The target is Immunity protein 50 from Bacteroidota, possibly a single domain of it.

Target sequence: MLAEIINKYEKFSDALIIGIEYHPNDATRTLEVVIRCMNNMNGHQFETIKLIFTDVKLVQFFEVENQSSTLINAALIADNNGIITFDFFPLIYAGSELFENENSDFKIKCKNVSYTQIEQPK

Starting minibinder: PEPLLNGKDAAKAKKALKAELVFSREGVKAVLEKEGIKVDPKVLDEVIDYLLAYMKRYRERFLNQ

Predicted structure:
Amino acid sequence: MLAEIINKYEKFSDALIIGIEYHPNDATRTLEVVIRCMNNMNGHQFETIKLIFTDVKLVQFFEVENQSSTLINAALIADNNGIITFDFFPLIYAGSELFENENSDFKIKCKNVSYTQIEQPK
Amino acid sequence: PEPLLNGKDAAKAKKALKAELVFSREGVKAVLEKEGIKVDPKVLDEVIDYLLAYMKRYRERFLNQ
């Protein structure tokens, strides 16, 4: 499922976080993120998806009124030894290289991620 | 070595550049200053290049230029 997410949505450039729902008491710790993002396999059309993170190990989300953490430039997505990282506010280096930001304002570490498409009017 | 931008500053800059339809180096510098985005002078040209490349893609994809 992670490979399919990366193939379709790449780095979530220009994405907008619409909603976040945290379920610490489900069978595993679960985080759901509703995100409007560009599908790079259909001519860069925007669509709304729900990312479903399960077996969540870390959630960082820091939000202030005038410094919102919901408009995404590019996300770092990695799988290191079975721990998946989505860092929506990574550090940007020369050559457009992205590095994990220890103090990212929105970052998730988990063991599993899936997604569903949410039907939206065109 | 210093990063070019953090992701929040990059997103903020892109939003402002699109609102003004900025496509010049001088315009990008003005937006960075106006938005209070501090950039190390050593990497400023690279930051401007990064943002202009984005604006070029945005124009080609969405503005029929």

All structures and binding outcomes here were predicted by a computer model that rated each interface; none was measured.

## Design 1: P3->T/L5->M

The binder swaps P3->T/L5->M scored about level with the starting sequence, which stayed as the template, the best design so far. In the binder's N-terminal loop, threonine kept proline's contact with target Y93, added a hydrogen bond to it and reached target L91. Methionine preserved the backbone hydrogen bond to target I92. The extra contacts brought no net gain.

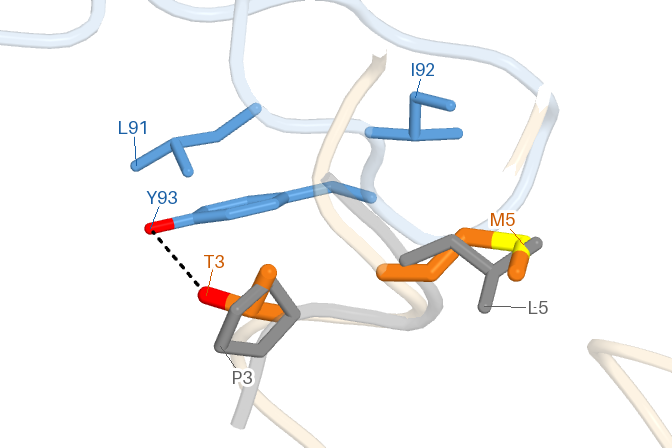
P3->T/L5->M beside target L91, I92 and Y93, with old side chains in gray, new ones in orange and target residues in blue. Throughout, dashed lines are the polar contacts of just the one model drawn; the description keeps to bonds found in a majority of the models.

## Design 2: L4->E

With L4->E, predicted affinity fell sharply. This loop leucine had lain against target I92, Y93 and A94 and shared a backbone hydrogen bond with I92. The glutamate version could not be placed confidently, plausibly because a charged group suited this largely nonpolar strand poorly.

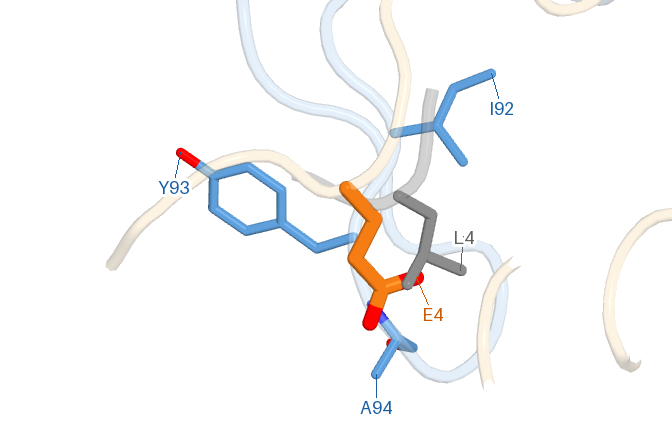
L4->E with target I92, Y93 and A94.

## Design 3: E46->D/Y54->W

E46->D/Y54->W, both in helix 3, scored below the template. Either acid at position 46 only grazed target A94. Tryptophan stayed against target D14 but lost the hydrogen bond tyrosine had made to it, a likely cost, although the swaps were not tested separately.

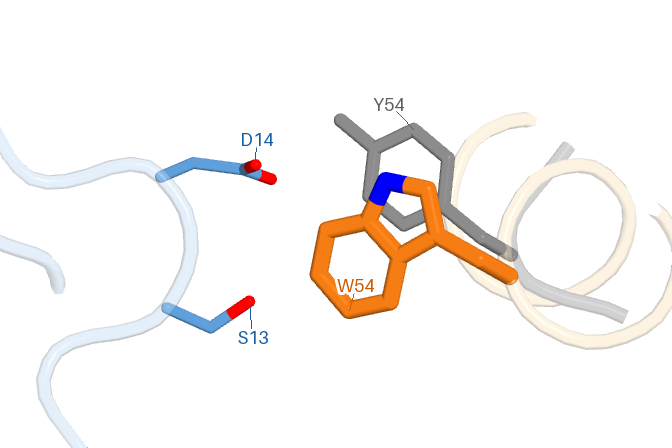
Y54->W near target S13 and D14.

## Design 4: L5->F

L5->F left the prediction essentially unchanged and was not kept. Phenylalanine retained the loop's backbone bond to target I92 and added side-chain contact there, while binder K14 gained a salt bridge with target D14. Extra bulk at position 5 seemed tolerated but unrewarded.

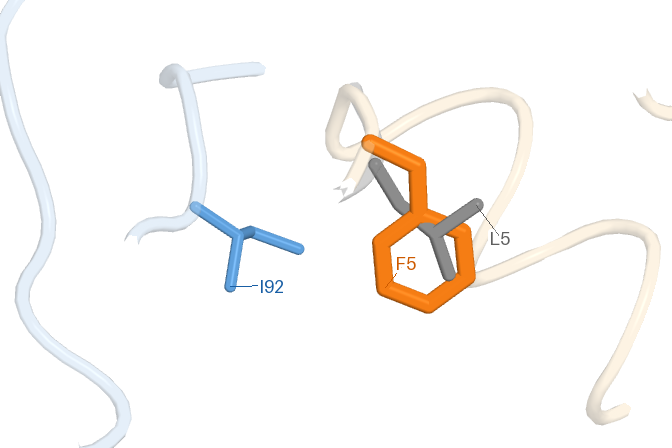
L5->F next to target I92.

## Design 5: P3->L/A11->N

The predicted effect of P3->L/A11->N was strongly negative. In the template, P3 rested on target Y93, and A11 in helix 1 sat against target L71 and N73. No reliable arrangement of the new complex emerged. Asparagine may have been too large or polar for alanine's place, but either swap could have contributed.

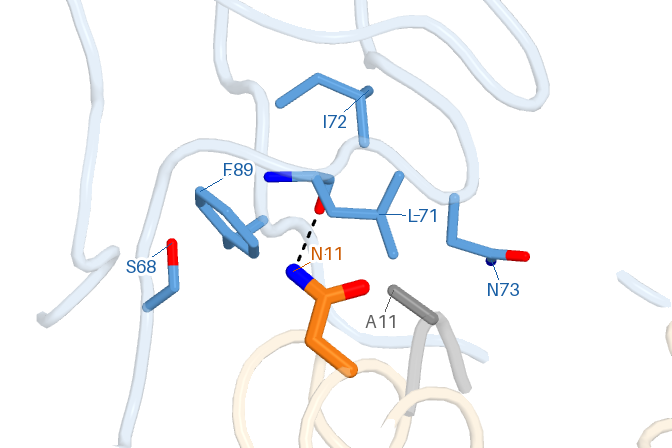
A11->N among target L71, I72, N73 and F89.

## Design 6: L4->S

L4->S came out far behind in the prediction. As with glutamate, the model found no convincing way to seat the binder. Since a small, neutral residue also fared badly, losing leucine's hydrophobic contact with target I92, Y93 and A94 looked like the common cause.

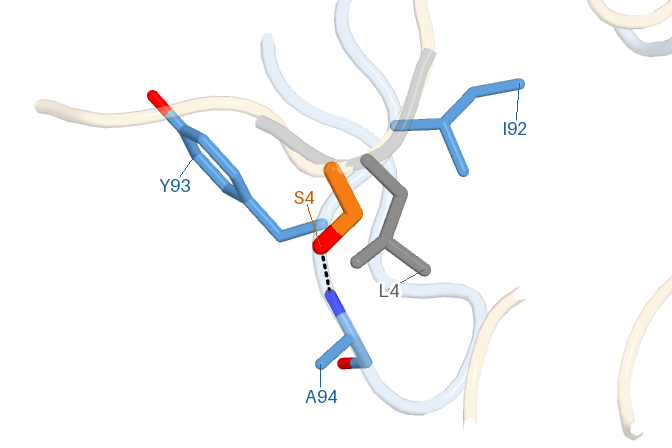
L4->S alongside target I92, Y93 and A94.

## Design 7: G7->S

G7->S scored far above the template and replaced it. At the start of helix 1, glycine had made a backbone hydrogen bond with target P90. Serine also bonded to that backbone and added contact with target F89, suggesting that a small side chain filled unused space. Binder K8 settled against target S69 and binder F62 against target H44, while binder L5 lost its backbone bond to target I92.

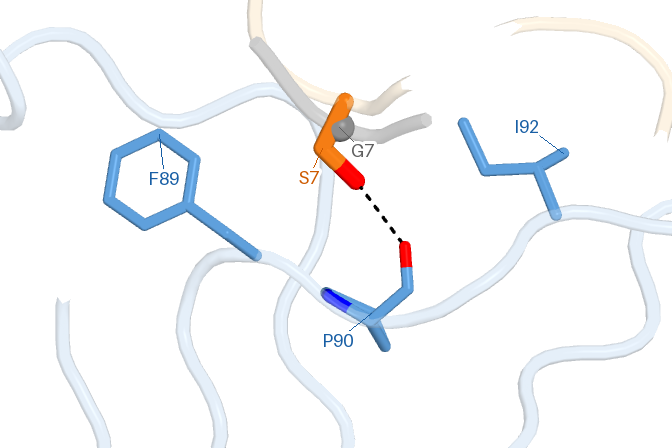
G7->S with target F89, P90 and I92.

## Design 8: P3->I/A11->L

Adding P3->I/A11->L to the S7 template made predicted affinity fall steeply. Both positions kept their target partners, Y93 for the first and L71 and N73 for the second. Binder L5 regained its backbone bond, but binder K8 lost its bond to target Q67 and its close fit with target S69 and D105. Leucine's bulk may have displaced helix 1, though its effect was not isolated.

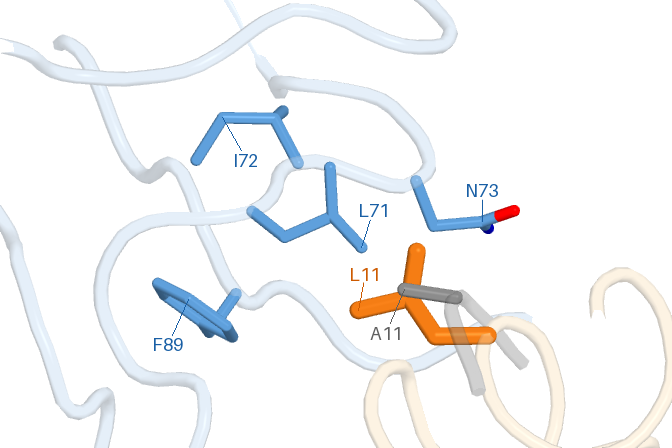
A11->L facing target L71, I72, N73 and F89.

## Design 9: P3->V/R61->A

P3->V/R61->A scored far below the template. Valine still met target Y93, whereas trimming R61 in helix 3 removed most of its contact with target H44. That was the visible loss, but replacing the rigid proline might also have loosened the loop.

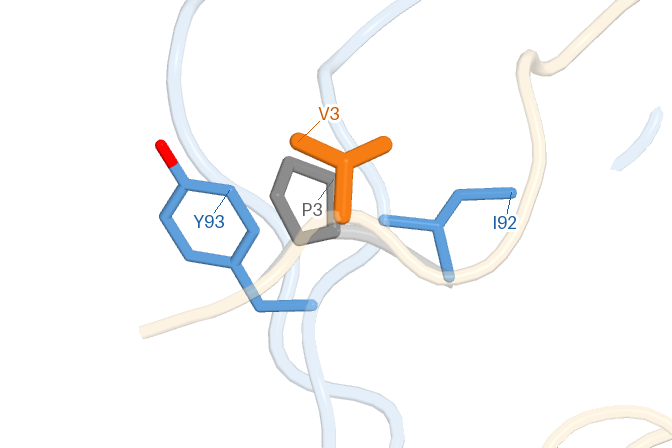
P3->V beside target I92 and Y93.

## Design 10: E2->P/N6->S

Predicted affinity rose with E2->P/N6->S, and both swaps joined S7 in the template. Before and after, these loop positions only brushed target Y93 and I92, respectively, and binder K14 lost some contact with target N73. The contacts therefore did not explain the gain. A loop better held in its bound shape was one possibility, with neither swap credited alone.

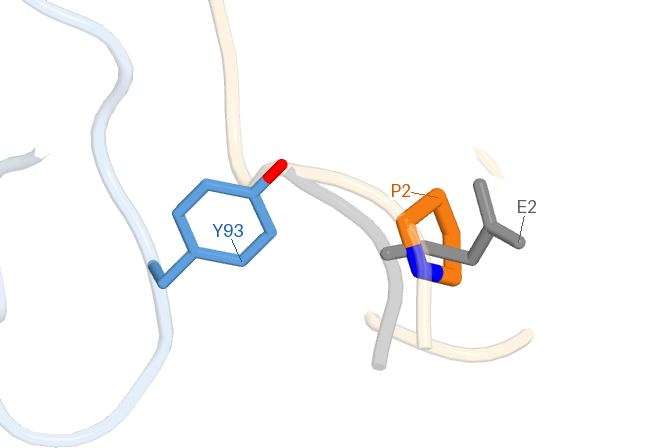
E2->P near target Y93.

## Design 11: P3->L/R61->I

P3->L/R61->I came out behind the new template in the prediction. Leucine reached target L91 as well as Y93, and isoleucine maintained contact with target H44, but binder Y50 no longer leaned on target I92. That indirect loss may have outweighed the added loop contact.

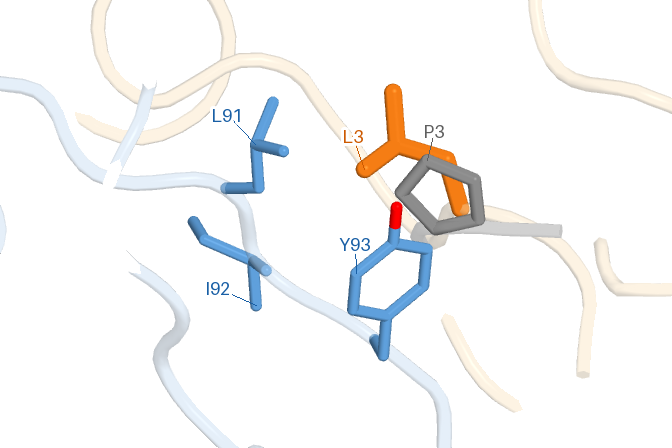
P3->L with target L91, I92 and Y93.

## Design 12: P3->V/K8->R

For P3->V/K8->R, the predicted effect was large and negative. Valine remained against target Y93. In helix 1, K8 had hydrogen-bonded to target S69 and the Q67 backbone, lain along F89 and formed a salt bridge with D105. Arginine kept the bridge and engaged Q67 but lost S69 and F89. Positive charge alone seemed insufficient, although P3->V had also featured in an earlier steep drop.

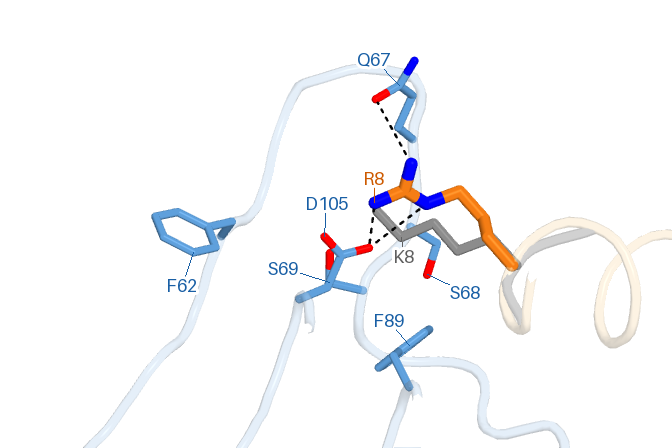
K8->R among target Q67, S69, F89 and D105.

## Design 13: L4->F/L5->I

The pair L4->F/L5->I finished far behind in the prediction. Phenylalanine kept leucine's contacts with target I92, Y93 and A94, and position 5 remained peripheral. Binder P1 gained a backbone bond to target Y93 and binder K15 met target L71, yet binder Y50 lost target I92. The larger ring may have disturbed the fit around I92, though the contacts did not settle this.

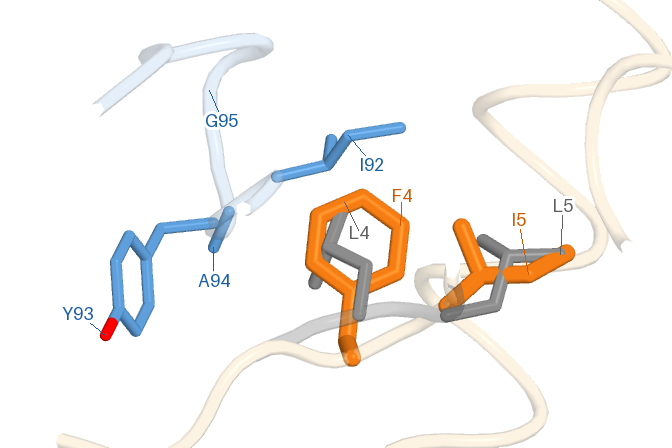
L4->F/L5->I along target I92, Y93, A94 and G95.

## Design 14: Y50->H

Y50->H alone caused a large fall in predicted affinity. From helix 3, tyrosine had hydrogen-bonded to target N73 while resting against target I92 and S96. Histidine made only a hydrogen bond to S96, probably being too short to span the site. New contacts from binder E46 to target A94 and G95 did not compensate.

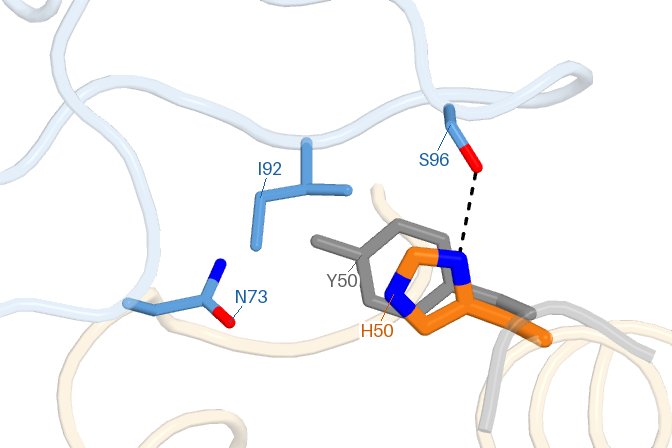
Y50->H with target N73, I92 and S96.

## Design 15: P3->D/R61->Y

P3->D/R61->Y scored far below the template. The new residues still touched target Y93 and H44, respectively. Binder Y50 again lost target I92, while binder K15 gained target L71 and binder E46 gained target A94 and G95. The Y50 shift or a charge beside the nonpolar strand could have mattered, but the swaps' effects could not be separated.

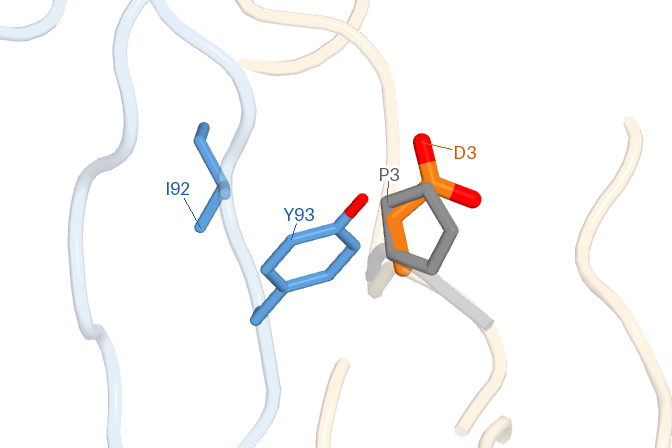
P3->D next to target I92 and Y93.

## Design 16: K18->R

The predicted effect of K18->R was roughly neutral, so the template stood. Lysine in helix 1 had scarcely reached target D14, whereas arginine formed a salt bridge with it. The cost of taking water away from both charges may have offset their attraction.

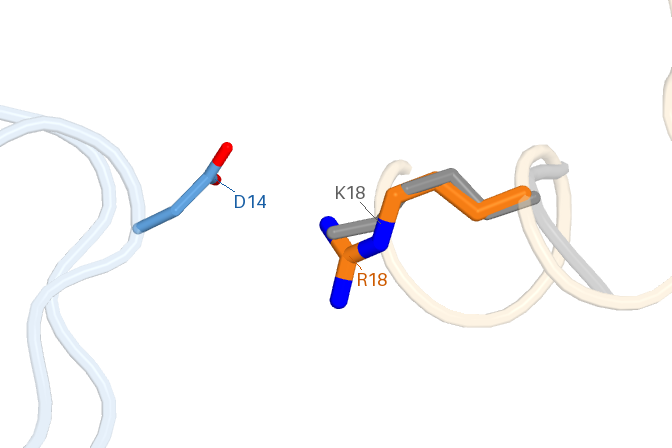
K18->R near target D14.

## Design 17: K8->L/E46->K

Predicted affinity fell with K8->L/E46->K. Leucine touched target Q67 and F89 but could not supply lysine's hydrogen bonds or its salt bridge to target D105. Position 46 stayed at the fringe of target A94, making the lost polar contacts the likelier cause.

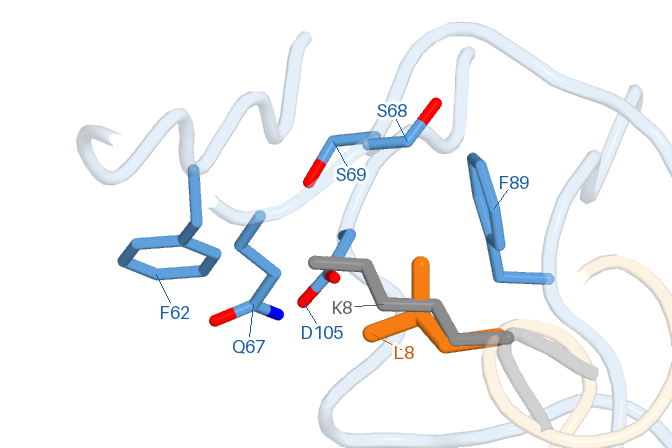
K8->L among target Q67, S69, F89 and D105.

## The final template

Design 10 was the best overall. It carried E2->P/N6->S/G7->S, scored far above the start and had a confidently predicted interface.

Final sequence: PPPLLSSKDAAKAKKALKAELVFSREGVKAVLEKEGIKVDPKVLDEVIDYLLAYMKRYRERFLNQ

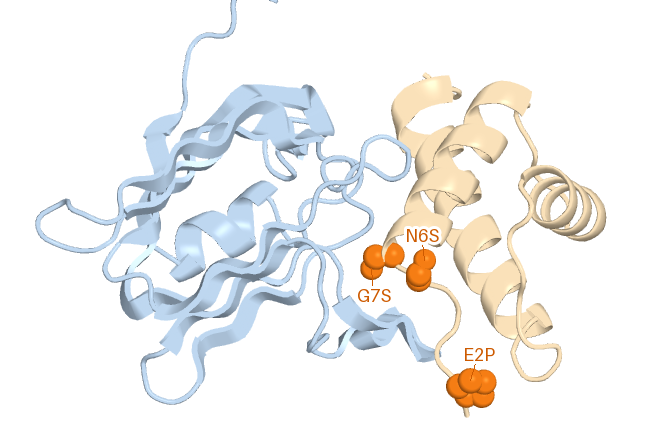
The whole final complex, with the target in pale blue, the binder in pale orange and side chains changed from the start as orange spheres.

## What this target wants

The predictions favored leucine at binder position 4, lying along target I92 to A94 with a backbone bond to I92. In helix 1 they favored serine at 7 against target F89 and P90, lysine at 8 linking target Q67, S69, F89 and D105, and probably a residue as small as alanine at 11, beside target L71 and N73. In helix 3 they favored tyrosine at 50, spanning target N73, I92 and S96.

Paired swaps gave less direct support for binder P2 with S6, and for keeping binder P3 on target Y93, Y54 bonded to target D14 and R61 against target H44. Binder F62 also met H44, along with target M38. Binder positions 5 and 18 tolerated some change.

The predictions argued most clearly against polar residues at 4 and histidine at 50, and more tentatively against extra bulk at 4 or 11 and replacing K8. Added peripheral contacts did not make up for disturbing these central ones.